Redesigning a helical minibinder against a DUF2299 domain, one candidate at a time

The surface covered by this binder is a patch of neighboring strands, largely greasy in the middle, with polar and charged residues scattered around it and loops along its rim. It belongs to a DUF2299 domain-containing protein from Sulfolobaceae. The binder is a 77-residue minibinder made of helices, and its first helix lies across most of the patch.

Target sequence: MFDKSVDKQIEDWLRELGLVASRPPQAKEFFHVVATPPQGGPTISVVRVNDSSKFYIIAMGIGIHPTHVSALMALNREERIKFIIDLQLEALRYGVDFVALPPNQEIPNVIQVSKPIFIDGLTANEFINTLLNVRNAGVSIMLKFTQRFGPYEPQQQTSLKYT

Starting binder sequence: NLEDYEDSEDYVELLRYMALYARAELLDVILDSDDDDSDELVEEAYEEVVEYYDFDEELEDILYQFLKQQAELYKLR

Computed backbone of the complex, before any changes:
Amino acid sequence: MFDKSVDKQIEDWLRELGLVASRPPQAKEFFHVVATPPQGGPTISVVRVNDSSKFYIIAMGIGIHPTHVSALMALNREERIKFIIDLQLEALRYGVDFVALPPNQEIPNVIQVSKPIFIDGLTANEFINTLLNVRNAGVSIMLKFTQRFGPYEPQQQTSLKYT
Amino acid sequence: NLEDYEDSEDYVELLRYMALYARAELLDVILDSDDDDSDELVEEAYEEVVEYYDFDEELEDILYQFLKQQAELYKLR
């Protein structure tokens, strides 16, 4: 069982980075903090799903706007595959994981970039560098969509269900 | 069934939670298990996710397929 003081350390590091940390209502039984730039913009989640877990996940989830989904549908299959591979290469460049949902679907609705960070090696340096790599990978992916298909904001966490 | 339309925002949001929580649970199960059977690891992670996260039947099927896909990728590392 890990000390909750590590959770507090995560929150302190987010605050030192100037990020606003909040707890989504769905995460009452485990550690989940959503870090948001104060001027708005892409959000980052930091999650530890069990008190006994040996790691945090740092992740950015990108909802693909319906306009961009339609634009992907309009590509021929070869161009669509090349575009998706190019996005995967962005994640690989930053050394972060890439997942697309739903699985086994040519055109995803959600792309997530993420990386686990293990508690036994956790330092400010490890946390901050990992967070920046995840953020930069996610921003790079969003810019790839804008570069190819024109500006449209990717869907963010839109649920404002306070209750 | 005829579900309502503003559903695209809700659907995307649920998929975002799925991507985050399901991957975290799967990794947790993998690290805690001596079992190399990916079907067993998927089943354990699935049970953990559905215990805490209220997905409808369609999303539960997506969750299961996602966990299978992710478990295959972990075997390649």
């Amino acid at each position: 069982m890990f000390d909750k003081s590590v959770d507090k350390q995560i929150e302190d590091w987010l605050r030192e980075l100037g990020l606003v940390a909040s707890r989504p209502p769905q995460a009452k039984e485990f550690f989940h903090v959503v870090a948001t730039p104060p001027q708005g913009g892409p959000t980052i989640s930091v999650v530890r799903v069990n008190d006994s877990s040996k790691f945090y996940i740092i992740a950015m989830g990108i909802g693909i706007h319906p306009t961009h989904v339609s634009a992907l549908m309009a590509l021929n299959r070869e161009e669509r595959i090349k575009f998706i591979i190019d996005l995967q290469l962005e994640a690989l460049r930053y050394g972060v994981d890439f997942v697309a949902l739903p699985p086994n679907q040519e055109i995803p609705n959600v792309i997530q970039v993420s990386k686990p960070i293990f508690i036994d090696g956790l330092t400010a340096n490890e946390f901050i560098n990992t967070l920046l790599n995840v953020r930069n990978a996610g921003v790079s992916i969003m810019l790839k969509f804008t570069q190819r298909f024109g500006p449209y904001e990717p869907q963010q966490q839109t649920s404002l269900k306070y209750t | 069934n005829l579900e309502d339309y503003e559903d695209s925002e809700d659907y995307v949001e649920l998929l975002r939670y799925m991507a985050l929580y399901a991957r975290a649970e799967l990794l947790d199960v993998i690290l805690d298990s001596d079992d190399d059977d990916s079907d067993e690891l998927v089943e354990e992670a699935y049970e953990e996710v559905v215990e805490y996260y209220d997905f409808d039947e369609e999303l539960e099927d997506i969750l299961y397929q996602f966990l299978k896909q992710q478990a295959e990728l972990y075997k390649l590392r």

In the target, V47, I57, V99, L101 and V110 formed much of the greasy center, with F55, P116 and F118 to one side. H32, D97, Q112 and S114 offered polar groups, and the loops contributed Q26, F30, N50 and P102, among others. On the binder, L15, L20, L27 and L31 of helix 1 faced the greasy areas, while F66 of helix 3 reached V99, L101 and P103.

All the structures and rankings here were computed, not measured, so real binding could turn out differently. Each candidate was compared with the parent, the best design up to that point, and replaced it only if it ranked higher.

The first candidate carried Y17->L, in helix 1. It was predicted to be tolerated, ranking about level with the parent, which was kept. Y17 had made a hydrogen bond to the target's Q26 and rested against Q26 and H32. Leucine cannot make that bond and touched both residues only lightly. The lost bond was probably worth little overall.

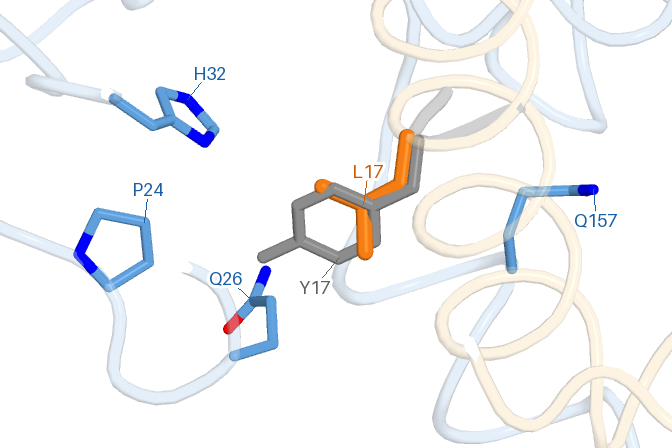
Y17->L near target residues P24, Q26, H32 and Q157, with the old side chain gray, the new one orange and the target blue. Here and below, any dashes link polar atoms that lie close in one sampled model; the text goes by what most predictions agree on, which may be fewer bonds.

Next came E25->Y + F66->L, in helices 1 and 3. The calculation neither favored nor disfavored the pair, and the parent stayed. Y25 still met the target's V49, as E25 had. L66 kept L101 but lost V99 and P103, as expected of a smaller side chain. With two mutations together, their separate effects cannot be read.

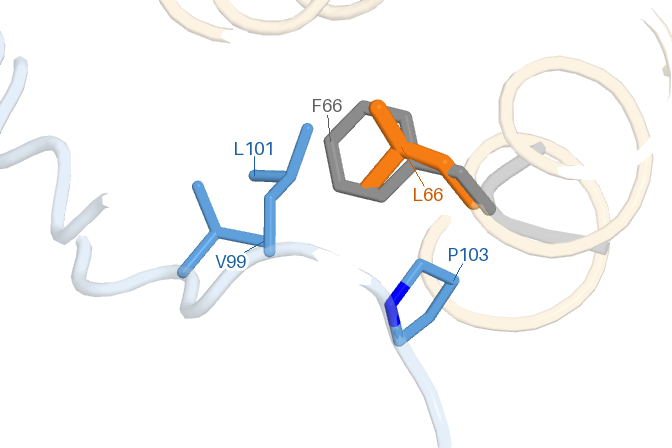
F66->L beside target residues V99, L101 and P103.

The following candidate combined R16->D + F66->W. It ranked lower than the parent and was set aside. R16's side chain had bonded to the backbone of the target's G61 and lain against V110. D16 instead bonded to Q112 through both its side chain and its backbone. W66 touched the same three residues as F66. The contacts do not show which mutation did the harm.

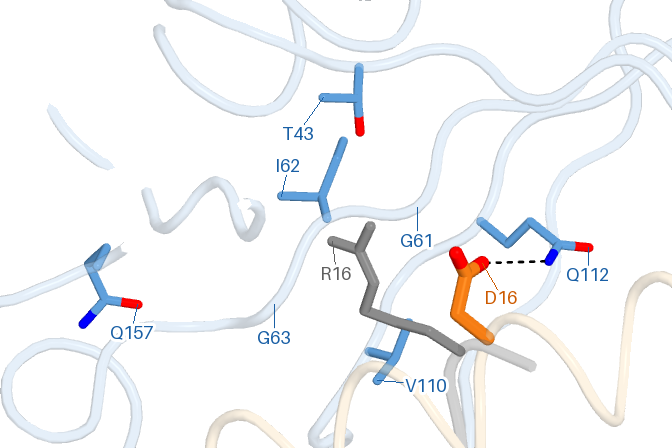
R16->D with target residues T43, G61, I62, G63, V110, Q112 and Q157.

L31->T was tried next, in helix 1. By the model, this candidate was about as likely to bind as the parent, which remained in place. L31 had covered the target's F55 and F118, and the smaller T31 kept only F118. This greasy contact seems to have added little to the prediction.

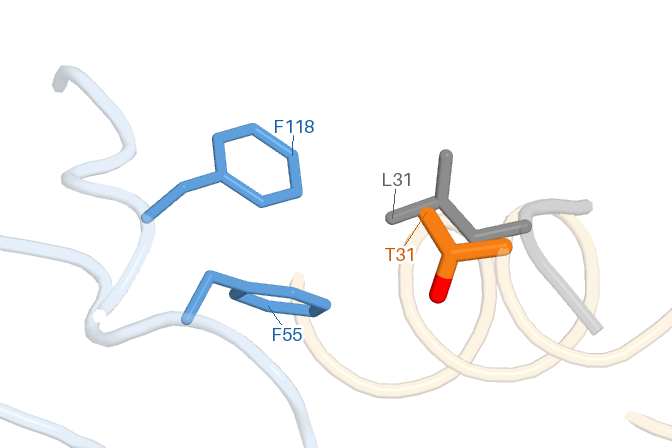
L31->T near target residues F55 and F118.

F66->L + Q69->R changed two positions in helix 3. The pair was predicted to bind about as tightly as the parent, so nothing was carried forward. L66 again held L101 without V99 or P103, while R69 gained a hydrogen bond to the target's N104. That bond may have offset some lost packing, but the pair cannot settle it.

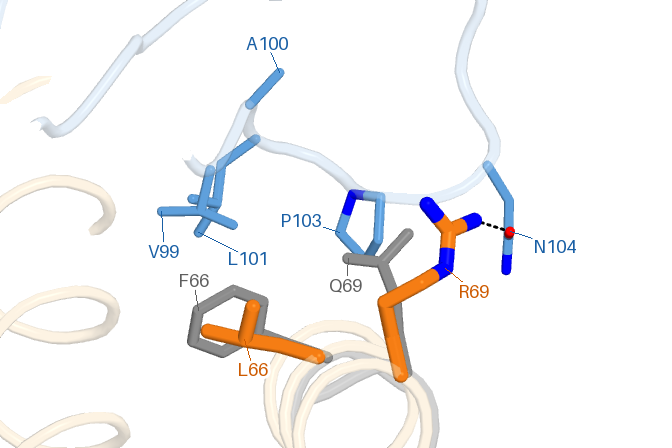
F66->L and Q69->R around target residues V99, A100, L101, P103 and N104.

In the next candidate, E25->Q removed a negative charge from helix 1. Its rank was essentially unchanged, and the parent was retained. Q25 stayed against the target's V49 and added a hydrogen bond to N50. An extra polar bond does not guarantee a better prediction, perhaps because both partners must give up water to form it.

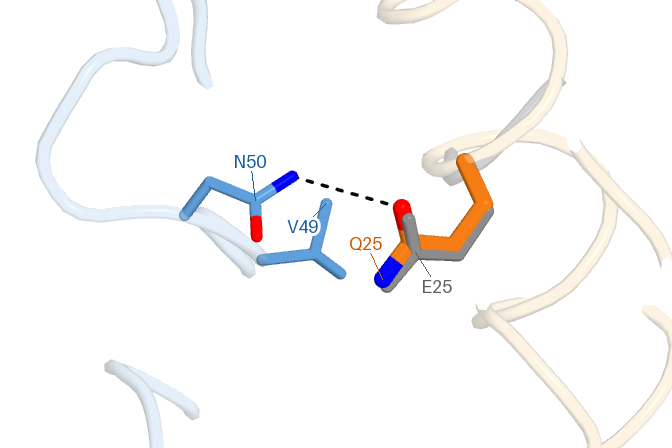
E25->Q beside target residues V49 and N50.

L27->V + F66->Q came next, in helices 1 and 3. The calculation strongly disfavored this candidate, and the parent stood. L27 had filled space against the target's F55 and P116, and F66 had covered V99, L101 and P103. The model gave no reliable placement for the new pair, so there are no new contacts to compare. Both mutations reduced greasy surface, which may have contributed.

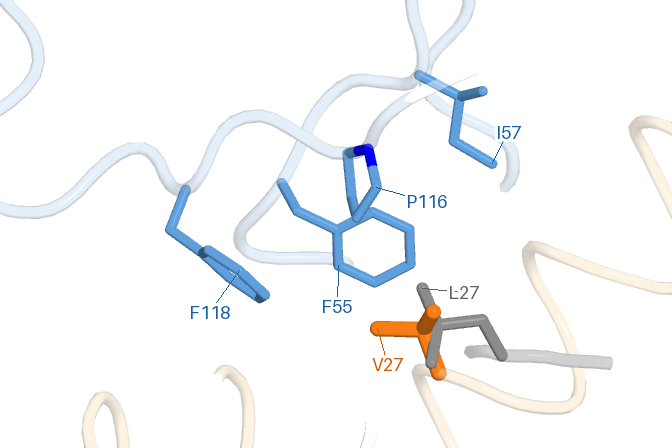
L27->V near target residues F55, I57, P116 and F118.

A24->E + E25->G altered two adjacent positions in helix 1. The pair was predicted to be severely damaging and was dropped. A24 and E25 had both rested on the target's V49, but the candidate's own placement was too uncertain to interpret. A bulkier, charged side chain at 24 is a plausible problem beside a greasy residue, though glycine can also loosen a helix.

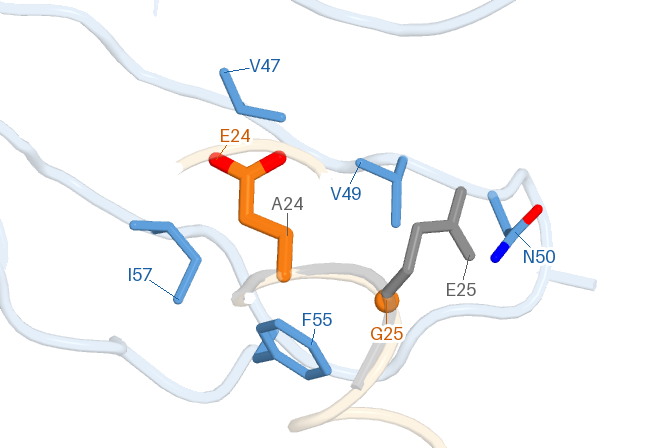
A24->E and E25->G laid onto the parent's pose, with target residues V47, V49, N50, F55 and I57.

A19->R placed a long, positively charged side chain in helix 1. The candidate ranked far lower, leaving the parent unchanged. A19 had sat against the target's L101 and Q112. No trustworthy pose emerged for R19, but its size and charge probably suited that close, partly greasy contact poorly.

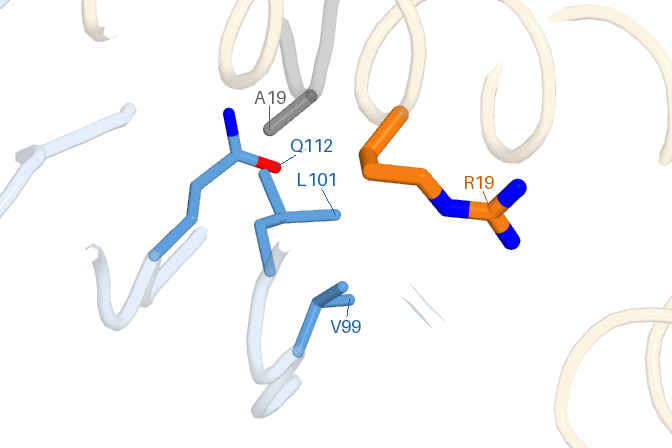
A19->R with target residues V99, L101 and Q112.

Y52->K was a mutation in helix 2. It was favored by the calculation, and this candidate became the new parent. Y52 had leaned on the target's E29. K52 instead used its side chain to bond to the backbone of V49 and to N50. A flexible, charged side chain probably suits this polar stretch of loop better than a bulky ring. Elsewhere, small contacts were both gained and lost.

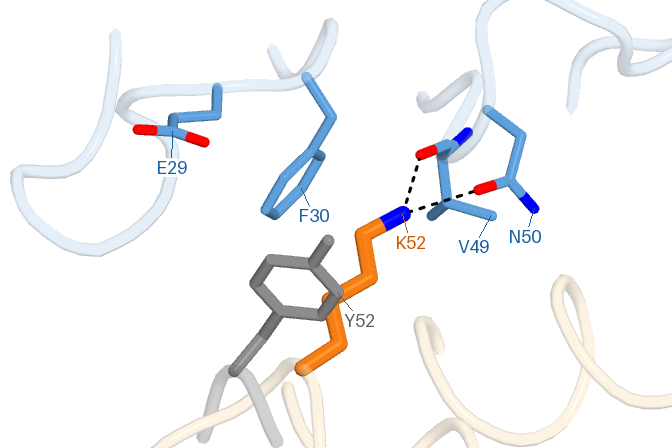
Y52->K near target residues E29, F30, V49 and N50.

With K52 in place, V12->N + R16->N was tested in helix 1. The pair was predicted to bind more tightly, and it too was carried forward. V12 had touched only the target's V110. N12 kept that contact, met Y162, and hydrogen-bonded to N109 and Y162. N16 gave up R16's contact with G61, kept the backbone bond to Q112 and added a side-chain bond to it. Asparagine's polar side chain could plausibly serve both places, but the gain belongs to the pair.

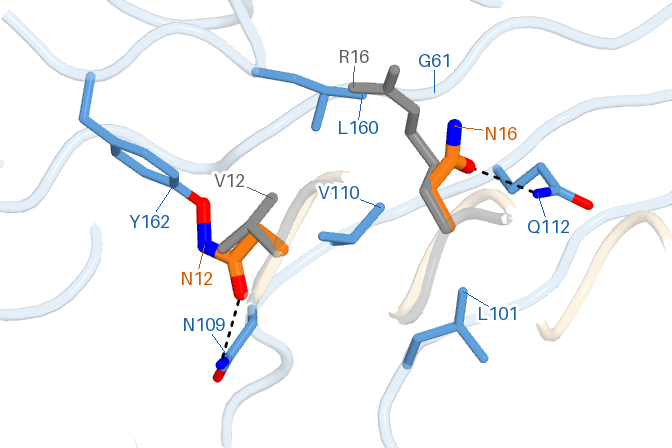
V12->N and R16->N around target residues G61, L101, N109, V110, Q112, L160 and Y162.

A24->I then enlarged a small side chain in helix 1. This candidate was less likely to bind, by the model, and the parent with K52, N12 and N16 was kept. A24 had touched only the target's V49, whereas I24 reached V47, V49, F55 and I57. More greasy contact did not help here, perhaps because the added bulk crowded a tight spot.

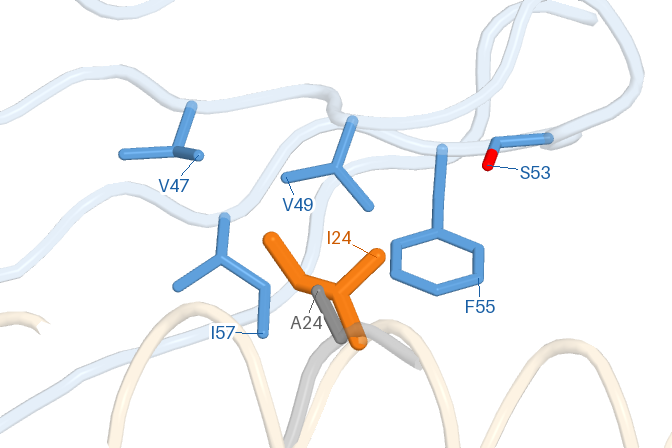
A24->I beside target residues V47, V49, S53, F55 and I57.

D10->F + L20->F introduced two aromatic rings, one in a loop and one in helix 1. The pair was predicted to bind much more weakly, so the parent held its place. F10 found no lasting contact with the target. L20 had nestled against V47, I57 and A59. F20 kept A59 but exchanged the other two for S45 and Q112. The larger ring may have fitted the pocket badly, though the two mutations were not separated.

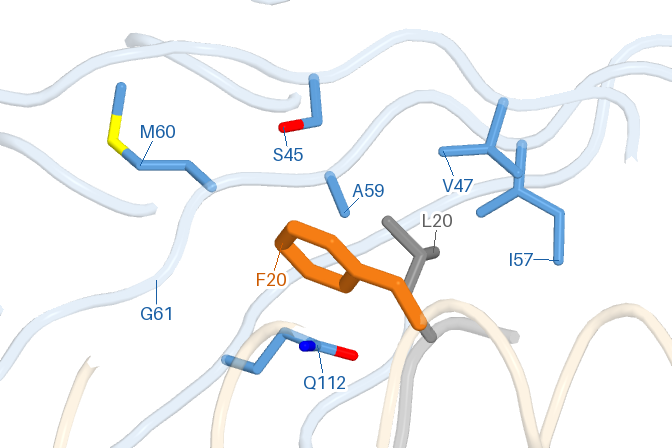
L20->F with target residues S45, V47, I57, A59, M60, G61 and Q112.

E13->R reversed a charge in helix 1. It was predicted to be tolerated, with no real change in rank, and the parent continued. E13 had no lasting contact with the target, and R13 only brushed Y162 and T163. A position this loosely engaged would be expected to matter little.

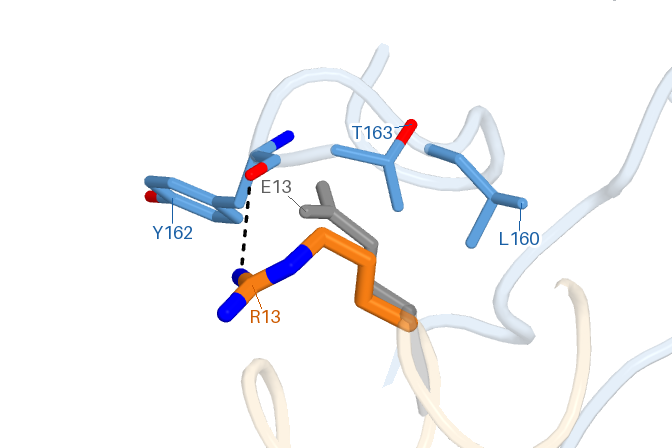
E13->R near target residues L160, Y162 and T163.

R23->S shortened another helix 1 side chain. By the model, it was neither advantageous nor damaging, and the parent was kept. R23 had formed a salt bridge with the target's D97 and a hydrogen bond to S114. S23 lost both and only grazed I57. The cost of stripping water from the charges may have largely canceled the salt bridge's benefit.

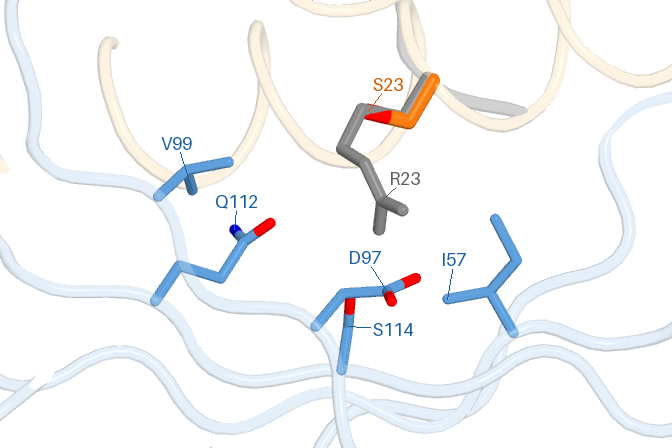
R23->S among target residues I57, D97, V99, Q112 and S114.

N16->L + Q65->T changed helices 1 and 3. The candidate ranked level with the parent, which again stayed. L16 lost the side-chain bond to the target's Q112 but kept the backbone bond, and it touched G61, V110 and Q112. T65 settled against P103. Greasy contact may have made up for the lost polar bond at 16, although T65 could also have contributed.

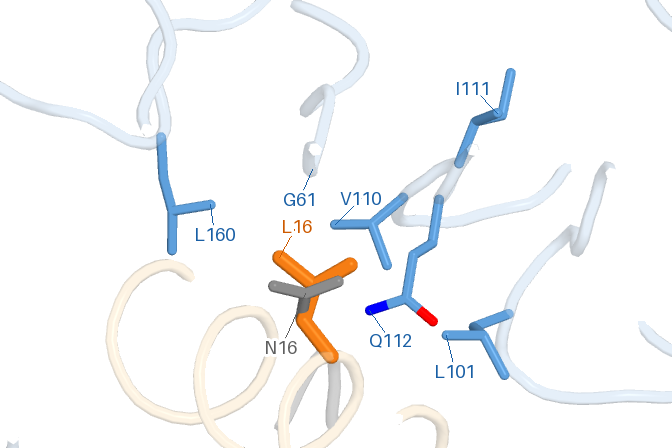
N16->L with target residues G61, L101, V110, I111, Q112 and L160.

A19->E brought a negative charge to helix 1. The calculation disfavored it, and the parent was not replaced. A19 had touched the target's L101. E19 reached V99 and L101 and bonded to Q112, yet still ranked lower. Burying charge beside those greasy residues is a likely cost.

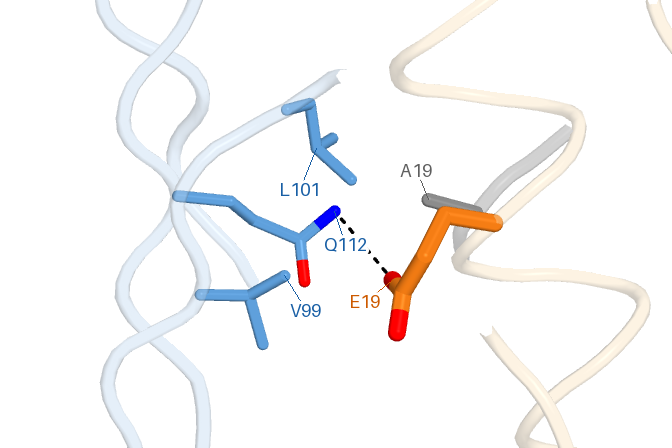
A19->E near target residues V99, L101 and Q112.

The overall best was therefore the parent carrying Y52->K, V12->N and R16->N, predicted to bind more tightly than the starting design.

Final binder sequence: NLEDYEDSEDYNELLNYMALYARAELLDVILDSDDDDSDELVEEAYEEVVEKYDFDEELEDILYQFLKQQAELYKLR

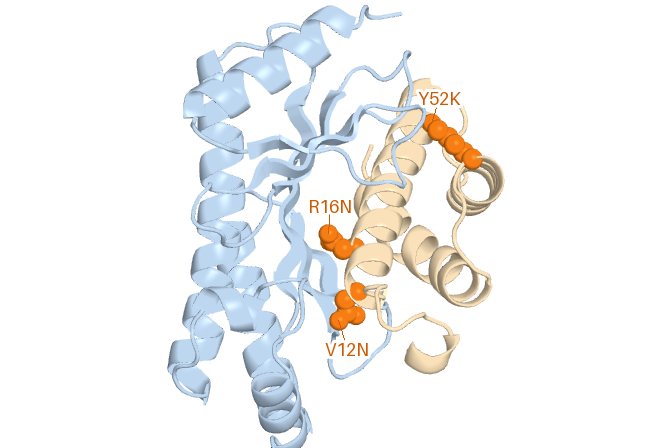
The final complex, with the target pale blue, the binder pale orange and the side chains changed from the start shown as orange spheres.

The predictions favor a binder that lays a greasy helix face along the target's central strands while keeping its closest points small. Alanine is the best choice seen at 19, where both charged replacements ranked lower, and at 24, where isoleucine alone was worse and glutamate failed as part of a pair. Leucine looks preferable at 20 and 27, but their replacements were tested only alongside other mutations. At 66, a greasy side chain seems sensible: leucine appeared in two neutral pairs, whereas glutamine appeared in a very poor one. Tryptophan's effect is unresolved.

Around the rim, polar groups that meet polar partners look more useful. Lysine at 52, facing V49's backbone and N50, has the clearest support because it was tested alone. Asparagine at 12, near N109 and Y162, is promising but was tested only together with asparagine at 16. Position 16 itself accepted leucine in a neutral pair, while aspartate there belonged to a worse one.

Positions 13, 17, 23, 25 and 31 each tolerated a single replacement, so they offer room for change. The main things to avoid are charge at 19 and extra bulk at 24. A longer list of contacts is not enough: A24->I and A19->E both gained contacts and still ranked lower.